The binder covered a patch of strands and adjoining loops on the DUF7352 domain-containing protein of Riemerella anatipestifer. This surface mixed aromatic and aliphatic side chains with lysines, a histidine and backbone available for hydrogen bonding. The binder was an antibody Fv of 229 residues. All structures and binding effects described here were predicted by computation, and none was measured.

Target sequence: MNKVVYKYPLLVQGVQFVSLPKGAEILSVQEQHGIPCLWALVNPLAEKEDVRILTSSTGEVFNTKNLKYIGTYQLPGNGFVGHLFKYLD

Starting design: VH: EVQLLESGGGLVQPGGSLRLTCATSGFTYNGYFLSWVRQAPGKGLEWVSSYNQASGYTYYADSVKGRFTISRDNSKSTLSLHMNSLRAEDSALYFCAKLEMLPGPSQVFSSWGQGTLVTVSS VL: DIQMTQSPSTLSASVGDRVTITCRASQSIGYSLAWYQQKPGKAPKLLIYTAFELQSGVPSRFSGSGSGTEFTLTISSLQPDDFATYYCQHDDNMRLTFGQGTKVEIK

Numbering is sequential along each chain and follows no antibody scheme. Binder residues are marked VH or VL, and all others belong to the target. Each mutant was made from, and compared with, the best design up to that point, called the parent sequence.

## Mutant 1: VH 57 and 102

This mutant had glycine in place of VH Tyr57, a CDR-H2 residue with no consistent target contact, and methionine in place of VH Leu102, which grazed Lys7 and Pro9 from CDR-H3. Computed binding went up, and both substitutions were carried forward. Neither position changed its contacts, but VH Met101 now also rested against Gln32. The benefit may have been indirect and could not be assigned to either substitution.

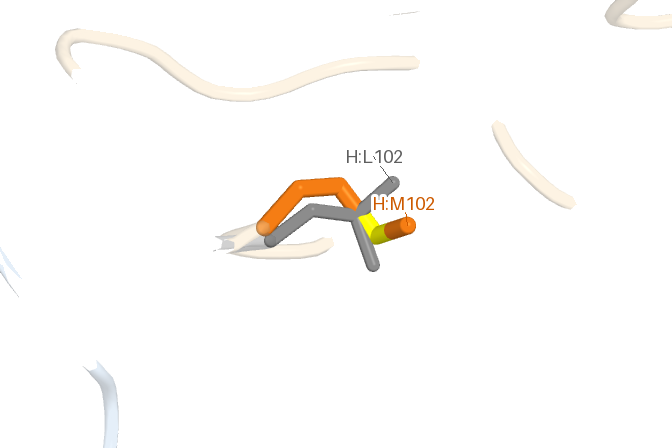
Methionine in place of VH Leu102, with the old side chain gray and the new one orange; target residues, blue in the close-ups, are too distant to be drawn here. Only one of the repeated predictions is pictured each time, with dashes for its possible hydrogen bonds; only those that persist from model to model count as bonds in the text.

## Mutant 2: VH 31

Asparagine went in place of VH Gly31, a CDR-H1 residue that only brushed Ile35. The modelled interaction got stronger, making this the parent sequence. The asparagine lay against Ile35, probably supplying contact surface that glycine, with no side chain, could not.

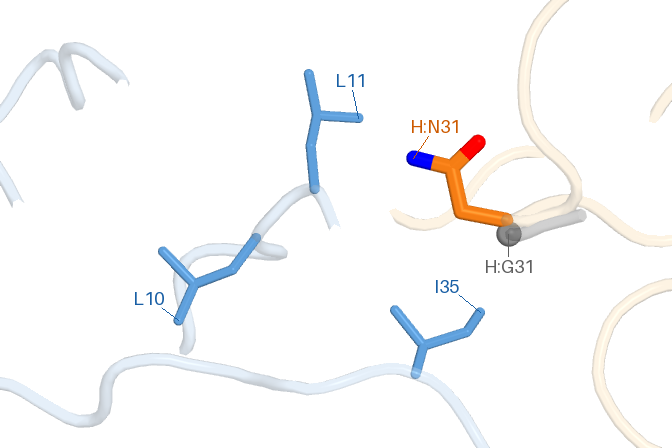
Asparagine in place of VH Gly31, with target Leu10, Leu11 and Ile35.

## Mutant 3: VH 31 and 52

Glycine was put in place of both VH Asn31, which lay against Ile35, and VH Asn52, which hydrogen-bonded from CDR-H2 to the backbone of His33. Computed binding hardly moved, and the parent sequence stayed. Both contacts faded, as did that of VL Tyr31 with Tyr6. However, VH Ala54 reached Ile35, VH Ser55 met His33, and VH Gln107 hydrogen-bonded to Lys7, which may have offset the losses.

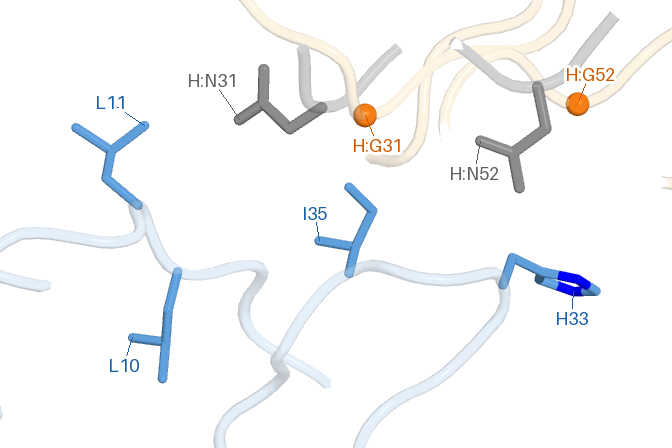
Glycine in place of VH Asn31 and VH Asn52, with target Leu10, Leu11, His33 and Ile35.

## Mutant 4: VH 106

Aspartate was tried in place of VH Ser106, a CDR-H3 residue in slight contact with Lys7. Computed binding went down, so the serine remained. The aspartate hydrogen-bonded to Lys7 through its backbone but formed no salt bridge, and VL Tyr31 lost contact with Tyr6. A charge brought near the interface without a partner may have cost more than the new bond returned.

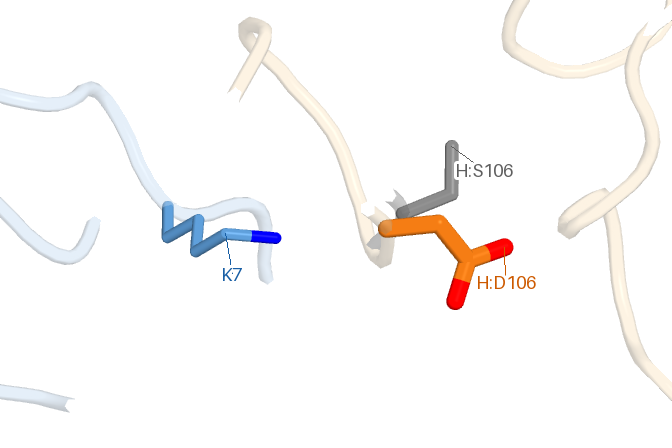
Aspartate in place of VH Ser106, with target Lys7.

## Mutant 5: VH 103

This mutant carried valine in place of VH Pro103, which sat against Tyr8. The modelled interaction got weaker, and the substitution was dropped. Valine also sat against Tyr8, so the contacts did not explain the result. Proline restricts its own backbone and may have held CDR-H3 in a suitable shape.

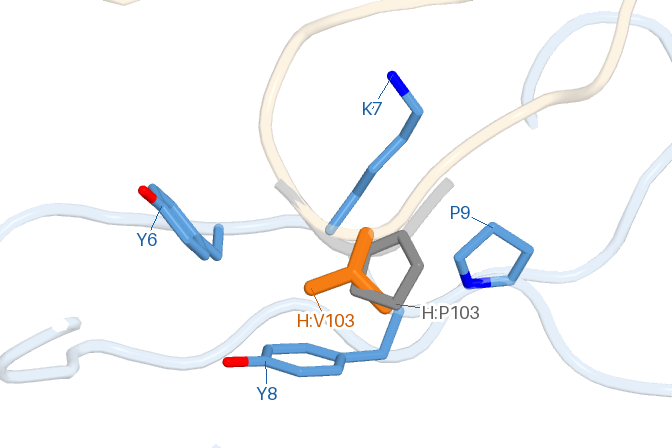
Valine in place of VH Pro103, with target Tyr6, Lys7, Tyr8 and Pro9.

## Mutant 6: VH 55

In CDR-H2, valine went in place of VH Ser55, which skimmed His33. Computed binding rose, and the valine joined the parent sequence. It made contact with Pro76 in another target loop, where its methyl groups probably suited the nonpolar ring better than a serine hydroxyl could.

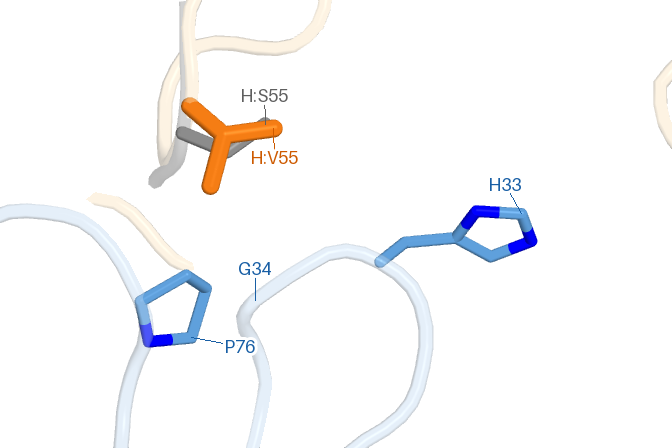
Valine in place of VH Ser55, with target His33, Gly34 and Pro76.

## Mutant 7: VH 31

Leucine was introduced in place of VH Asn31, the neighbour of Ile35. The result was a weaker modelled interaction, and asparagine was retained. Leucine still met Ile35, and VH Gly104 gained a backbone hydrogen bond to Lys7, but VH Ala54 came away from Gly34. The bulkier side chain may have disturbed the fit nearby.

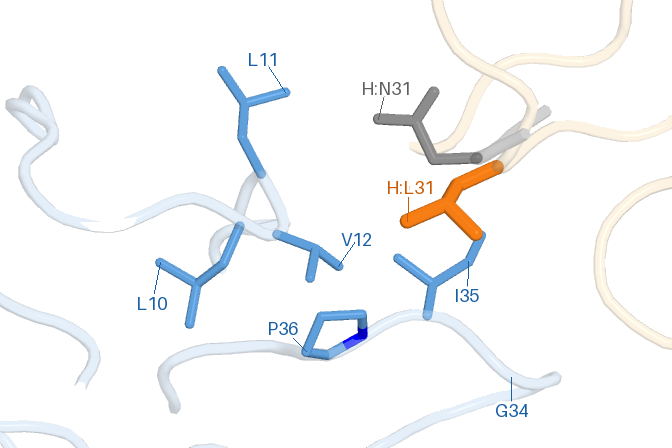
Leucine in place of VH Asn31, with target Leu10, Leu11, Val12, Gly34, Ile35 and Pro36.

## Mutant 8: VH 107, VL 52 and 91

Leucine went in place of VH Gln107, which lightly touched Lys7 and His33; tyrosine in place of VL Phe52, which lay against Pro44 and Leu45 from CDR-L2; and glutamate in place of VL Asp91, a CDR-L3 residue without lasting target contact. Computed binding went up, and all three entered the parent sequence. VL Tyr52 stayed against Pro44 and added hydrogen bonds to Tyr6 and the Pro44 backbone, while VH Leu107 and VL Glu91 made no consistent contact. The new bonds offered a possible explanation, but this mutant did not separate the three substitutions.

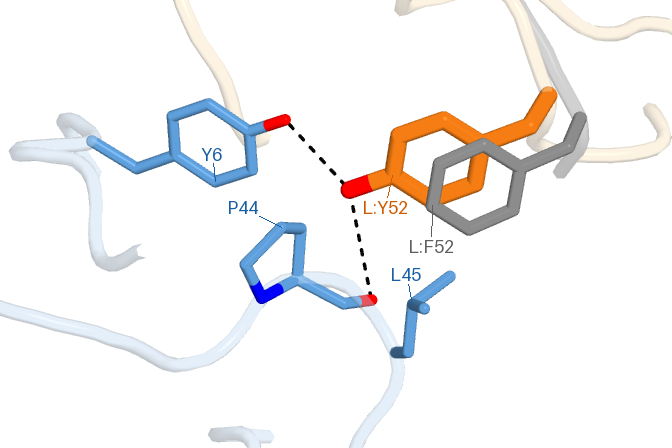
Tyrosine in place of VL Phe52, with target Tyr6, Pro44 and Leu45.

## Mutant 9: VH 29

Phenylalanine was placed in CDR-H1 in place of VH Tyr29, which rested on Leu11 and by now also hydrogen-bonded to Gln13. Computed binding fell, and the tyrosine was kept. The phenylalanine held no consistent contact with the target. Since the two residues differ only by a hydroxyl, its bond to Gln13 probably contributed to the predicted binding.

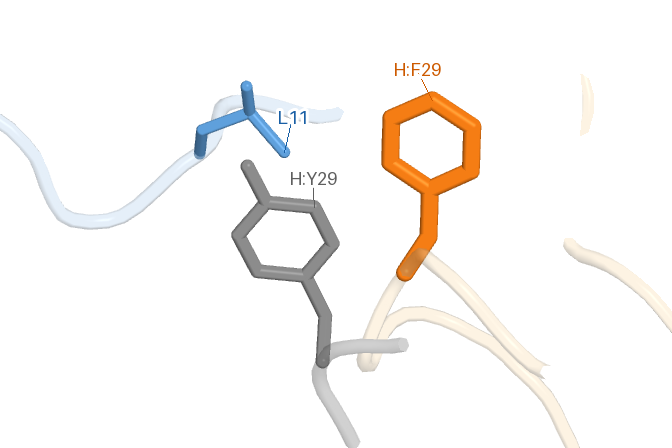
Phenylalanine in place of VH Tyr29, with target Leu11 and the old binder laid onto the new pose.

## Mutant 10: VH 33, 103 and 105

This mutant combined tyrosine in place of VH Phe33, which lay against His33 from CDR-H1, with valine in place of both VH Pro103 and VH Pro105, which met Tyr8 and Tyr6 respectively. The modelled interaction got far weaker, and none was kept. The complex could not be modelled reliably enough to read contacts. Valine at VH 103 had been unfavourable alone, and removing both prolines may have loosened CDR-H3 further, though the tyrosine could also have contributed.

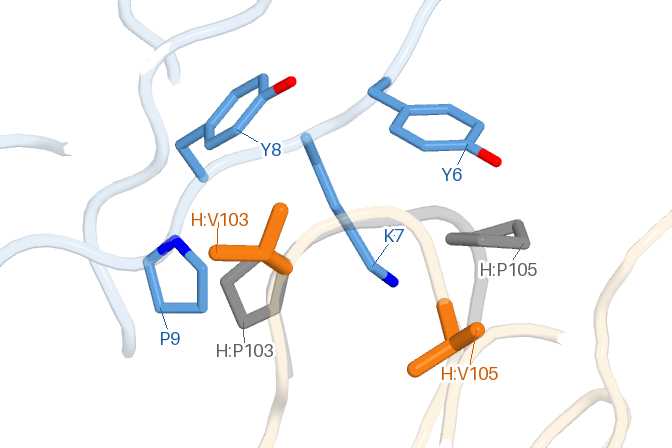
Valine in place of VH Pro103 and VH Pro105, with target Tyr6, Lys7, Tyr8 and Pro9.

## Mutant 11: VH 33, 104 and 105

Valine went in place of VH Phe33, alanine in place of VH Gly104, and isoleucine in place of VH Pro105. The old residues had, in that order, contacted His33, hydrogen-bonded backbone to backbone with Lys7, and contacted Tyr6. Computed binding dropped sharply, leaving the parent sequence unchanged. The binder's position was uncertain. A smaller partner for His33 or a reshaped CDR-H3 could each have been responsible.

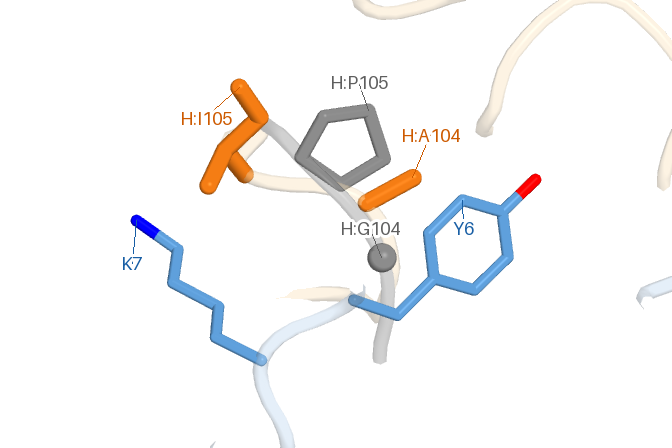
Alanine in place of VH Gly104 and isoleucine in place of VH Pro105, with target Tyr6 and Lys7.

## Mutant 12: VH 29, 31 and 55

Here phenylalanine stood in place of VH Tyr29, glycine in place of VH Asn31, and alanine in place of VH Val55. The originals had engaged Leu11 and Gln13, Ile35, and Pro76, respectively. The modelled interaction weakened, and the mutant was set aside. Phenylalanine kept the Leu11 contact this time but lacked the Gln13 bond. Glycine only brushed Ile35, and alanine merely grazed His33, Gly34 and Pro76. These losses agreed with the earlier single substitutions, although their shares were unknown.

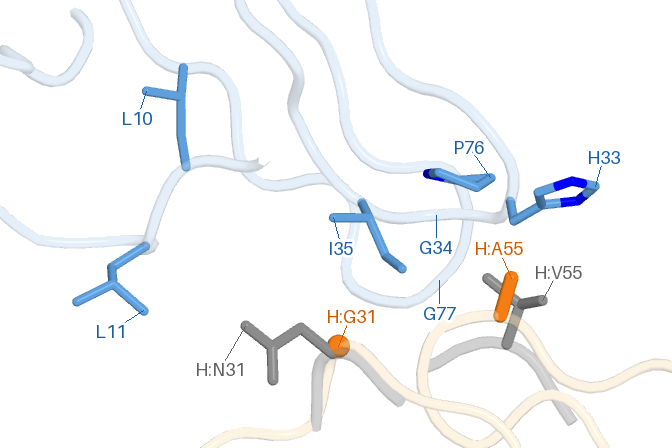
Alanine in place of VH Val55 and glycine in place of VH Asn31, with target Leu10, Leu11, His33, Gly34, Ile35, Pro76 and Gly77.

## Mutant 13: VL 31

Serine was tried in place of VL Tyr31, whose ring lay against Tyr6 and Pro44 from CDR-L1. Computed binding stayed about level, and the substitution was not adopted. The serine hydrogen-bonded to Tyr6, while VL Tyr52 lost its bond to the Pro44 backbone. The new polar contact may have roughly balanced what was lost.

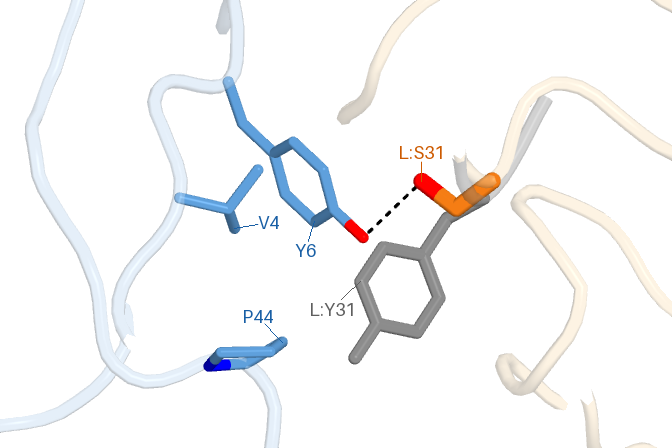
Serine in place of VL Tyr31, with target Val4, Tyr6 and Pro44.

## Mutant 14: VH 31

Valine went in place of VH Asn31, which sat against Ile35. Computed binding went down, so asparagine stayed. The valine scarcely reached Ile35, and VH Tyr29 lost its hydrogen bond to Gln13. With leucine also unfavourable, the position seemed to depend on asparagine's shape or polarity more than on hydrophobicity.

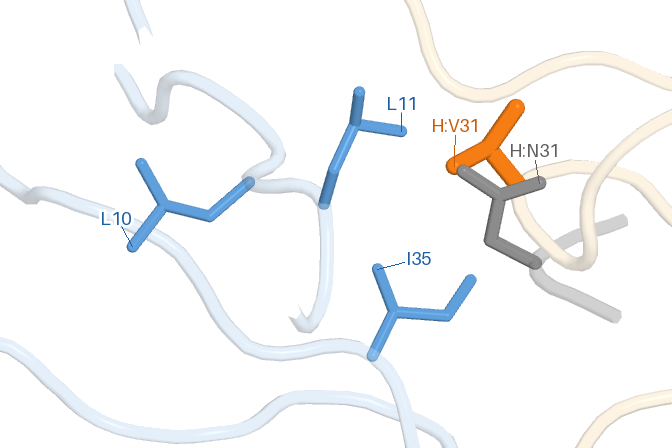
Valine in place of VH Asn31, with target Leu10, Leu11 and Ile35.

## Mutant 15: VH 106

This mutant had methionine in place of VH Ser106, at the edge of Lys7. The modelled interaction was essentially unchanged, and the parent sequence stood. Methionine touched Lys7 just as lightly, while VH Pro103 gained contact with Pro9. There was evidently room for a longer side chain, suggesting that aspartate's earlier cost came from something other than bulk, perhaps its charge.

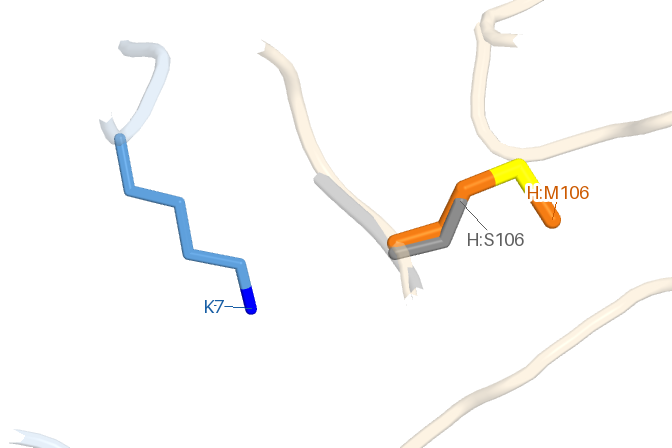
Methionine in place of VH Ser106, with target Lys7.

## Mutant 16: VH 103, 104 and 106

Phenylalanine was put in place of both VH Pro103, which lay against Tyr8, and VH Gly104, the backbone partner of Lys7, along with aspartate in place of VH Ser106, which brushed Lys7. Computed binding fell steeply, and the mutant was discarded. No dependable arrangement of the complex emerged. Two large rings may have crowded a loop that ran close to the target strand, and the aspartate had already been unfavourable alone.

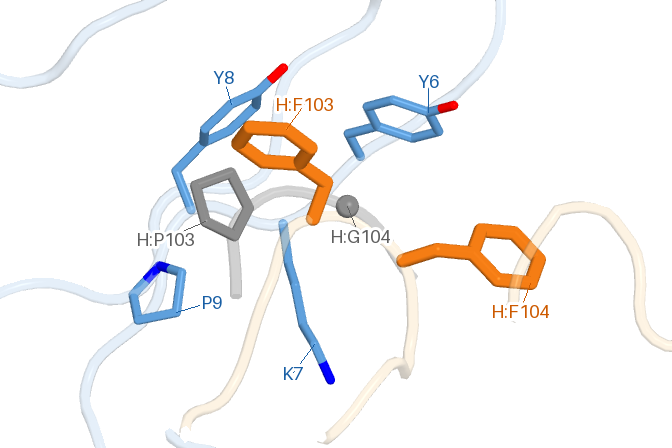
Phenylalanine in place of VH Pro103 and VH Gly104, with target Tyr6, Lys7, Tyr8 and Pro9.

## Mutant 17: VL 52

Glutamine went in place of VL Tyr52, which rested on Pro44 and hydrogen-bonded to its backbone and to Tyr6. Computed binding held about steady, and tyrosine remained. The glutamine only skimmed those residues, while VL Tyr31 gained contact with Val4. Either that contact compensated or the tyrosine's bonds mattered little, which cast doubt on them as the source of the gain in mutant 8.

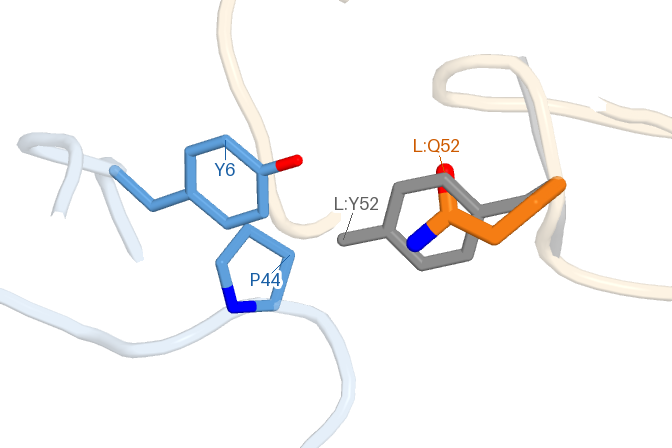
Glutamine in place of VL Tyr52, with target Tyr6 and Pro44.

## The resulting design

The best design overall was mutant 8, with computed binding far above that of the starting design and a confidently predicted interface. It carried VH Asn31, Val55, Gly57, Met102 and Leu107, together with VL Tyr52 and Glu91.

Final design: VH: EVQLLESGGGLVQPGGSLRLTCATSGFTYNNYFLSWVRQAPGKGLEWVSSYNQAVGGTYYADSVKGRFTISRDNSKSTLSLHMNSLRAEDSALYFCAKLEMMPGPSLVFSSWGQGTLVTVSS VL: DIQMTQSPSTLSASVGDRVTITCRASQSIGYSLAWYQQKPGKAPKLLIYTAYELQSGVPSRFSGSGSGTEFTLTISSLQPDDFATYYCQHEDNMRLTFGQGTKVEIK

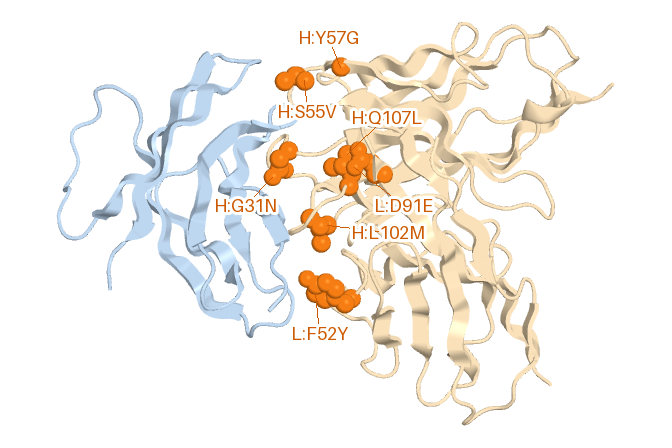
The whole final complex, with the target pale blue, the binder pale orange and side chains that differ from the start as orange spheres.

The predictions favored a CDR-H3 that followed the target strand from Tyr6 to Pro9, with VH Pro103 against Tyr8, VH Gly104 bonded to the Lys7 backbone and VH Pro105 against Tyr6. Beside them, VH Met101 spanned Lys7, Pro9, Ile35 and Cys37. Only VH Pro103 was tested alone in this stretch, but every mutant that altered the Pro-Gly-Pro segment had lower computed binding.

Around that core, the predictions favored tyrosine at VH 29, with a ring for Leu11 and a hydroxyl for Gln13; asparagine at VH 31 against Ile35; and a compact nonpolar valine at VH 55 against Pro76. His33 lay against VH Phe33 and VL Met94, with its backbone bonded to VH Asn52, and VL Glu53 formed a salt bridge with Lys48, though none of these binder residues was varied alone. The patch around Tyr6 and Pro44 was more tolerant, accepting serine at VL 31 or glutamine at VL 52 in separate mutants.

The predictions argued against replacing the Pro-Gly-Pro segment, removing the hydroxyl at VH 29, putting leucine or valine at VH 31, and putting aspartate at VH 106, despite the nearby lysine.